The target is a phosphotyrosine protein phosphatase I domain-containing protein from Rhodobacterales.

Target sequence: MRVLFICSSNLIRSPTAERHFANHPGIETLSAGIGADALRPLTAELIDWADLILTMEEGYADHVRERFADALGDTPMASLDVPDKFRRDAPELIALLEQQCAGWISGTGQQVR

Starting binder sequence: QRRKPRKPSPRERRRIEEERRRLRKRYRALFEELFEVPPGEISEDLRERIEELVEDMEDYLEEYGPYLDEDEYRGFRKIYDFFKEDLQ

The two are predicted to dock like this:
Amino acid sequence: MRVLFICSSNLIRSPTAERHFANHPGIETLSAGIGADALRPLTAELIDWADLILTMEEGYADHVRERFADALGDTPMASLDVPDKFRRDAPELIALLEQQCAGWISGTGQQVR
Amino acid sequence: QRRKPRKPSPRERRRIEEERRRLRKRYRALFEELFEVPPGEISEDLRERIEELVEDMEDYLEEYGPYLDEDEYRGFRKIYDFFKEDLQ
Repeated sequence: MRVLFICSSNLIRSPTAERHFANHPGIETLSAGIGADALRPLTAELIDWADLILTMEEGYADHVRERFADALGDTPMASLDVPDKFRRDAPELIALLEQQCAGWISGTGQQVR
Repeated sequence: QRRKPRKPSPRERRRIEEERRRLRKRYRALFEELFEVPPGEISEDLRERIEELVEDMEDYLEEYGPYLDEDEYRGFRKIYDFFKEDLQ
């Protein structure tokens, strides 16, 4: 299963999710950002790659629906509601990502929804 | 808050873009190294390379900041702040 994590700058929230969930069996992860200097800019190709899209905030999901509708198609997408307030490597960020992803990704790396 | 960016000449625009691409290659590479390392465990070599990047990003903002629109400025500033924080 291919999971794409999206935030604004692609510096903290989405790279942390990408790395953390890449350790799950049967999961491939990438991350991207929608901001002007995002480390990996979001593209239609990344959206086409994904089986599941998880955005850190609803505004990012709105951006994908507005700007990438054709590439998105019927791909499942949800917001995790993970705010932009963590330092890199914060244990609280990893714990929150685990909590918010539990409805979408099982502890064994299988898609729940 | 709205800034009105200064309009660059075609030569200035090319230079602004070339310097931004050059900086982007450097901070993408440093990001990959930094992401593997806890904040308190940065080697002296990695710290020096981050310091050099931060200085060059400051120079870029001083010289070309007036040409950036608000989104471009904020995006660049976020990357600068990210690396600057690890120099604490």

All structures and binding effects here are model predictions, and experiments might show otherwise.

Q: Say we engineer F35W/D86E into the binder. Is the prediction gain, loss, or no real change in binding?

A: A predicted gain, and both mutations carry forward. In the binder's first helix, F35 packs against target P15 and R19. The larger tryptophan also reaches target T16 and R88 and adds a backbone hydrogen bond to R19. In the third helix, E86 keeps aspartate's salt bridge to target R88 and also packs against it. Either mutation could be responsible.

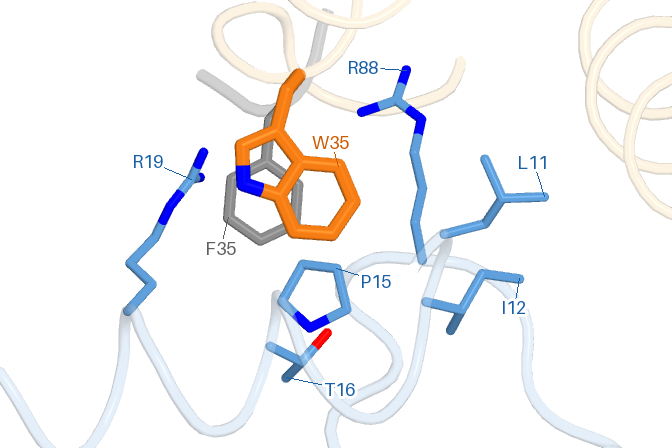
F35W beside target L11, I12, P15, T16, R19 and R88, with the old side chain gray, the new one orange and target residues blue. The close-ups each come from a single predicted structure, whose polar contacts are dashed; the text counts only contacts that most of the models share.

Q: Is the E36D variant predicted to improve on the best design so far?

A: No, it is a predicted step backward. Binder E36, in the first helix, loses its salt bridge to target R19. Aspartate has the same charge but is probably too short to reach.

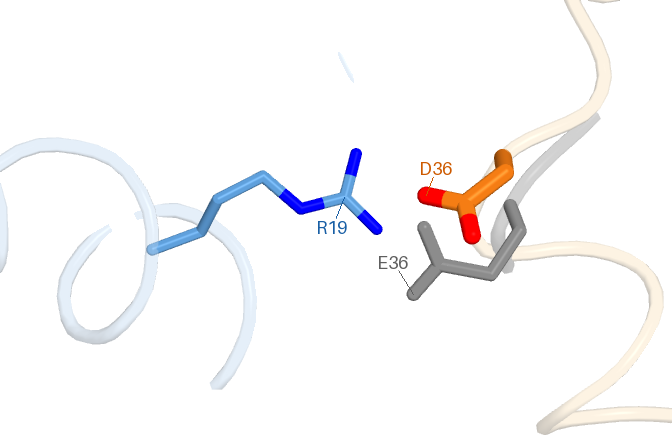
E36D beside target R19.

Q: In short, what is the expected effect of F31H/L61I/E72L?

A: It is expected to enhance binding, and all three mutations are kept. In the first helix, histidine preserves phenylalanine's packing on target L11 and L39, gives up P15, and hydrogen-bonds to the L11 backbone. Binder position 61 makes no stable target contact, and 72 only grazes target A36 and D37, before and after. The new hydrogen bond is a plausible cause, but is not tested alone.

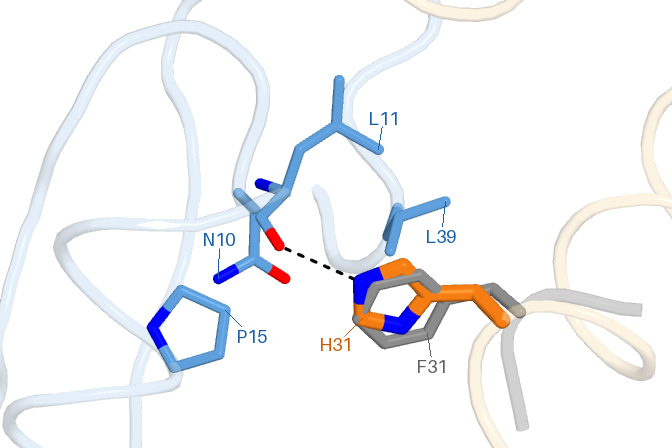
F31H with target N10, L11, P15 and L39.

Q: Is E86F something I'd regret ordering?

A: Probably, since predicted binding gets much worse. Phenylalanine still lies against target R88 but cannot form a salt bridge, suggesting that packing is no substitute for negative charge here.

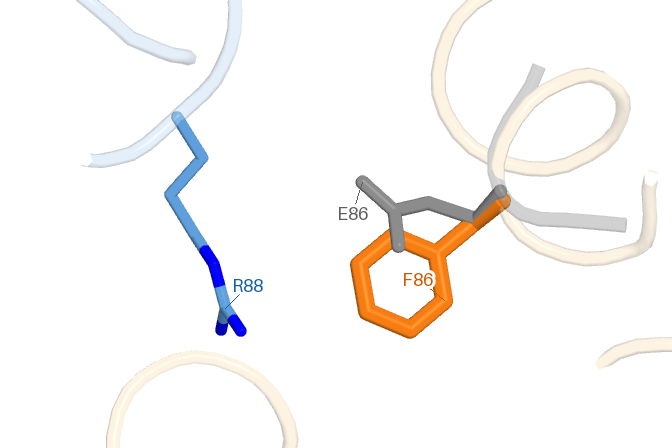
E86F next to target R88.

Q: Does the L34F variant hold on to the target more tightly?

A: Seemingly not; its predicted grip loosens sharply. This first-helix position still packs on target R88 but loses its backbone hydrogen bond to it, and binder H31 stops packing on target L11. The bulkier ring may disturb the local fit.

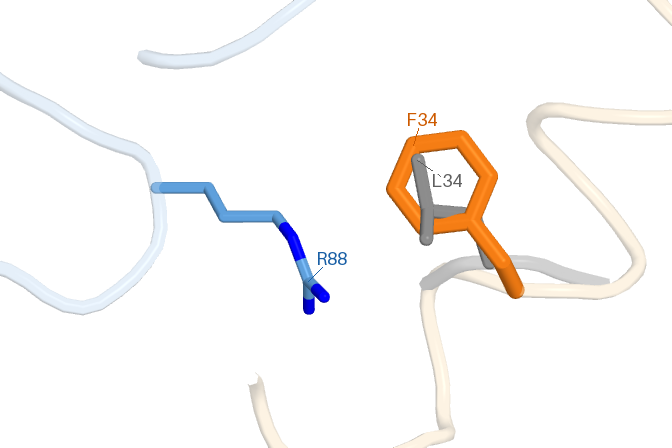
L34F beside target R88.

Q: Say we introduce E36G. Gain, loss, or no real change?

A: A predicted loss. Binder E36 now only brushes target R19, and glycine makes no lasting contact. So small a change explains little, though glycine may weaken the helix and removes a favorable charge near the arginine.

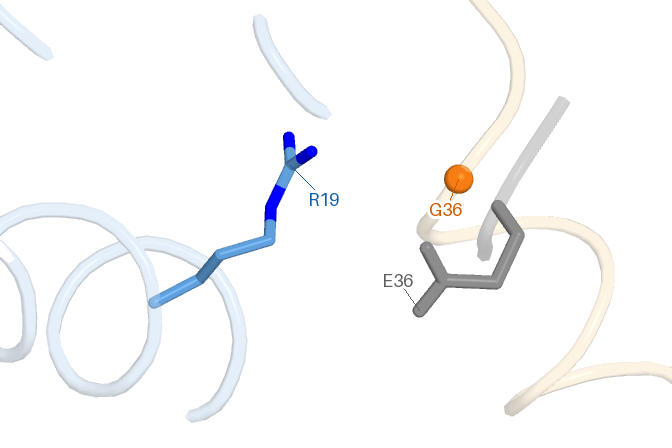
E36G with target R19.

Q: Would V37A/L72E be an improvement on the best design so far?

A: No, the prediction is a step backward. In the loop after the binder's first helix, position 37 loses its backbone hydrogen bond to target R88, perhaps because valine helps hold the loop in shape. Restoring E72 puts a negative charge near target D37, although contact stays marginal. Either could hurt.

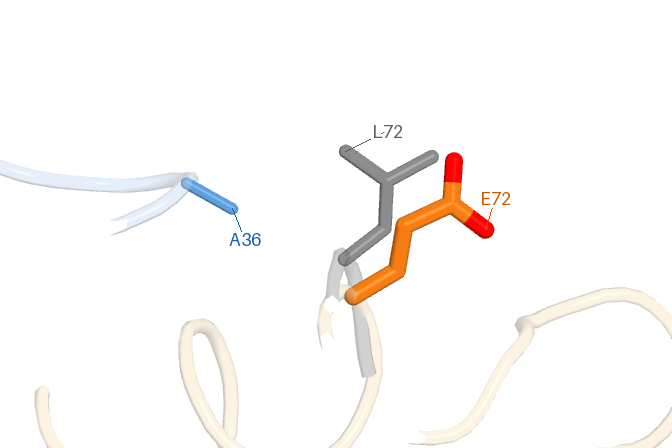
L72E near target A36.

Q: What effect should I expect from W35L?

A: It is expected to diminish binding. Leucine retains the contacts with target P15 and R19 but loses those tryptophan now makes with L11, I12 and R88. This broad patch appears to need a large side chain.

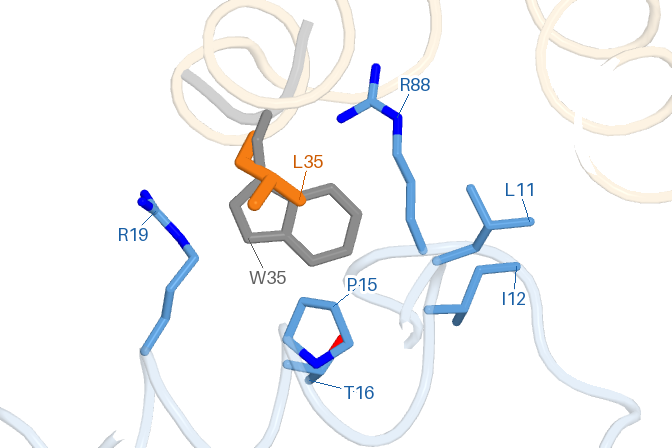
W35L among target L11, I12, P15, T16, R19 and R88.

Q: Would I regret ordering R28H/E36Q/P39T?

A: Probably; modelled binding gets worse. H28 keeps arginine's hydrogen bond to the target L39 backbone and adds packing, while Q36 loses touch with target R19. In the binder's loop, T39 trades proline's packing on target R88 and D89 for hydrogen bonds to D89. Binder K78 also loses its salt bridge to target D84. No single cause can be picked out.

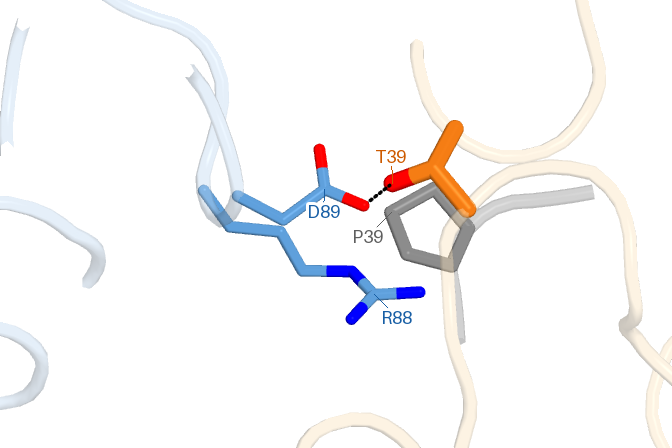
P39T beside target R88 and D89.

Q: Does G75L/E85D/E86V tighten the hold on the target?

A: Seemingly not; the computed grip is far weaker. In the third helix, L75 packs on target S9, G35 and D37, where glycine makes little contact, and D85 preserves the salt bridge to target R87. V86 loses target R88 altogether, a likely culprit given the E86F result.

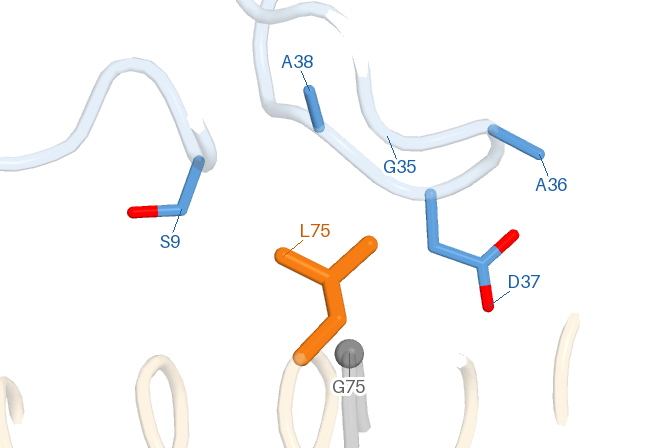
G75L with target S9, G35, A36, D37 and A38.

Q: Say we make E86N. Does binding gain, lose, or stay put?

A: A large predicted loss. Asparagine hydrogen-bonds to target R88 in place of glutamate's salt bridge and packing. Polarity without charge appears insufficient.

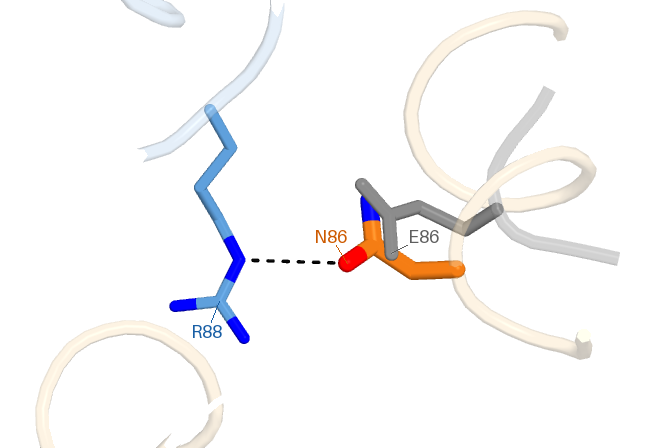
E86N beside target R88.

Q: Is H31M/G75I/F82K predicted to beat the best design so far?

A: No, it is predicted to fall far behind. M31 still packs on target L11 and L39 but loses the hydrogen bond. I75 adds contacts with target S8, G35 and D37. In the third helix, K82 keeps phenylalanine's contacts with target L11 and I12, loses R88 and forms a salt bridge with D84, while binder E85 loses its bridge to target R87. A charge beside those hydrophobic residues may be costly, but any of the three mutations could contribute.

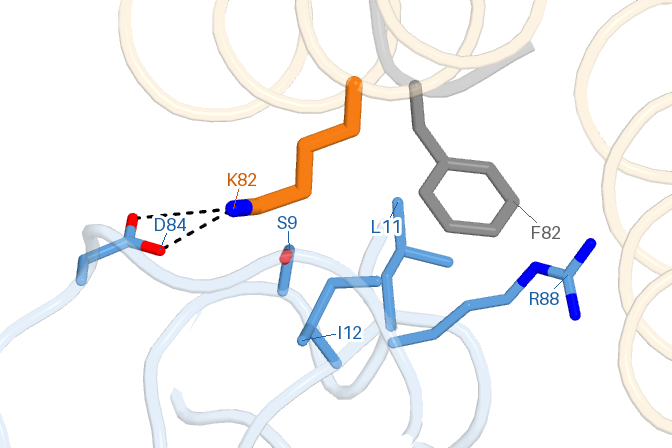
F82K among target S9, L11, I12, D84 and R88.

Q: Briefly, what should R24F/W35M do to binding?

A: It is expected to diminish binding. In the first helix, R24 forms a salt bridge with target D37 and hydrogen-bonds to the backbone of D37, A38 and L39, whereas phenylalanine merely packs on L39. Binder R20 loses its own bridge to D37, and M35 misses target L11 and I12. Both mutations plausibly cost something.

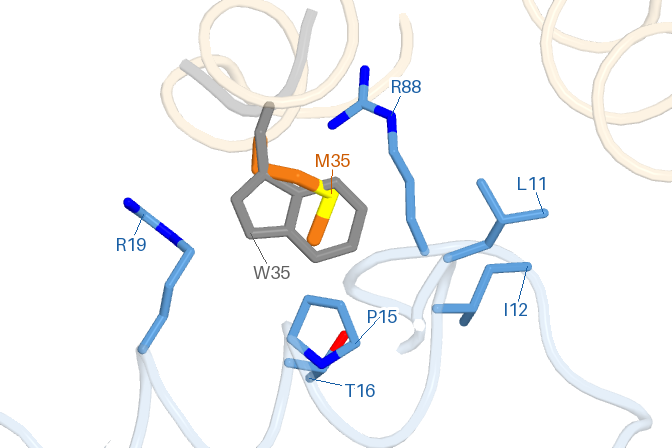
W35M with target L11, I12, P15, T16, R19 and R88.

Q: Is I42K/F76I/I79L an order I'd regret?

A: Probably, as predicted binding declines. In the third helix, I76 and L79 both gain packing on target D37, and position 79 keeps target L11. In the loop, K42 places a positive charge near target R88, which isoleucine only skims. Repulsion may outweigh the added packing.

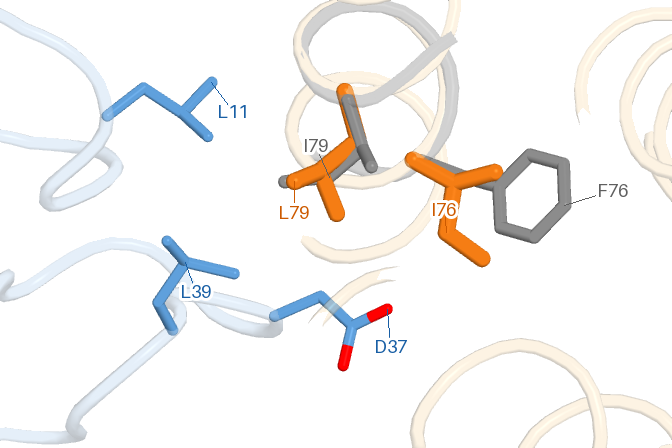
I79L and F76I near target L11, D37 and L39.

Q: Does the R28I variant grip the target more tightly?

A: Seemingly yes, by prediction, and it becomes the best design so far. This first-helix position loses its hydrogen bond to the target L39 backbone and hardly contacts that residue, while binder F76 gains a backbone hydrogen bond to target D37. The contacts do not clearly explain the gain.

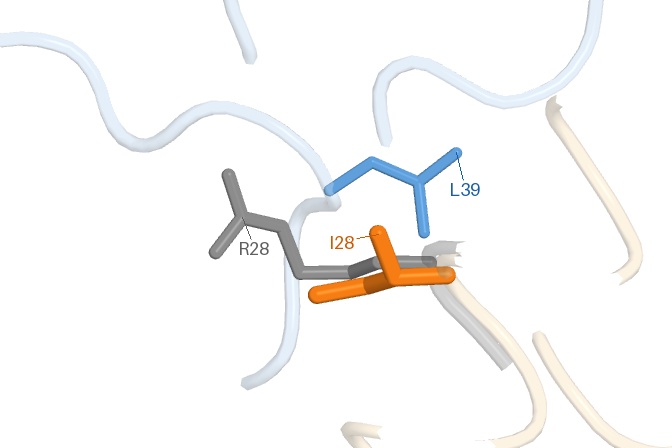
R28I beside target L39.

Q: Say we build in Y27A/E86W. Gain, loss, or no real change?

A: A large predicted loss. Alanine removes the packing of first-helix Y27 on target L39, and W86 rests on target R88 without a salt bridge. Binder L34 and W35 also shed contacts. This fits the other uncharged replacements at 86, though Y27A may share the blame.

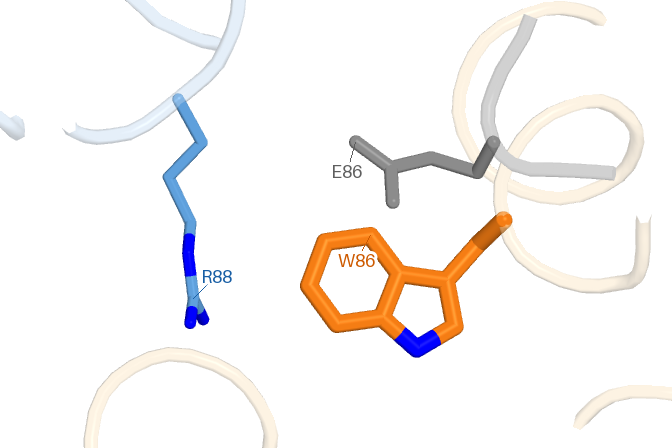
E86W next to target R88.

Q: Is P39V/E70D predicted to improve on the best design so far?

A: No, they are predicted to be roughly equal, so neither mutation is kept. Valine preserves proline's packing on target R88 and D89 and adds a backbone hydrogen bond to D89, with no evident benefit. Binder position 70, in the third helix, has no steady contact either way.

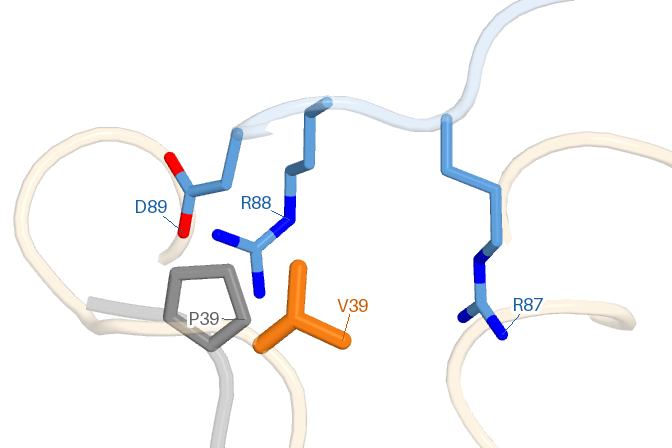
P39V with target R87, R88 and D89.

The best design overall carries R28I/F31H/F35W/L61I/E72L/D86E. It is predicted to bind far better than the starting design, with a confidently modelled interface.

Final binder sequence: QRRKPRKPSPRERRRIEEERRRLRKRYIALHEELWEVPPGEISEDLRERIEELVEDMEDYIEEYGPYLDEDLYRGFRKIYDFFKEELQ

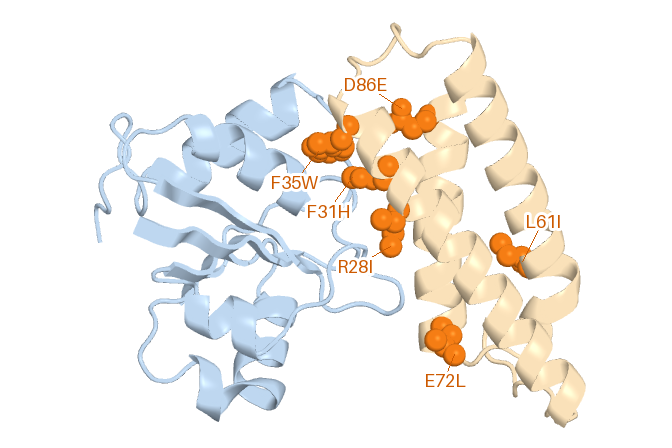
The final complex, with the target pale blue, the binder pale orange and side chains that differ from the start as orange spheres.

The predictions most clearly favor a negative charge at binder position 86, facing target R88: every variant without one fares far worse. They also favor tryptophan at 35, spanning target L11, I12, P15, T16, R19 and R88, along with leucine at 34, glutamate at 36 and isoleucine at 28.

With less direct evidence, they favor H31 hydrogen-bonding to the target L11 backbone, and hydrophobic Y27, I79 and F82 covering target L39, L11 and I12. Binder V37 and P39 support the contact with target R88. Complementary charges complete the interface, with binder R20 and R24 near target D37, K78 pairing with D84, and E85 with R87.

The predictions argue against a smaller side chain at 35, phenylalanine at 34, aspartate or glycine at 36 and, more tentatively, lysine at 42 or 82. Extra packing does not appear to make up for losing the salt bridge to target R88.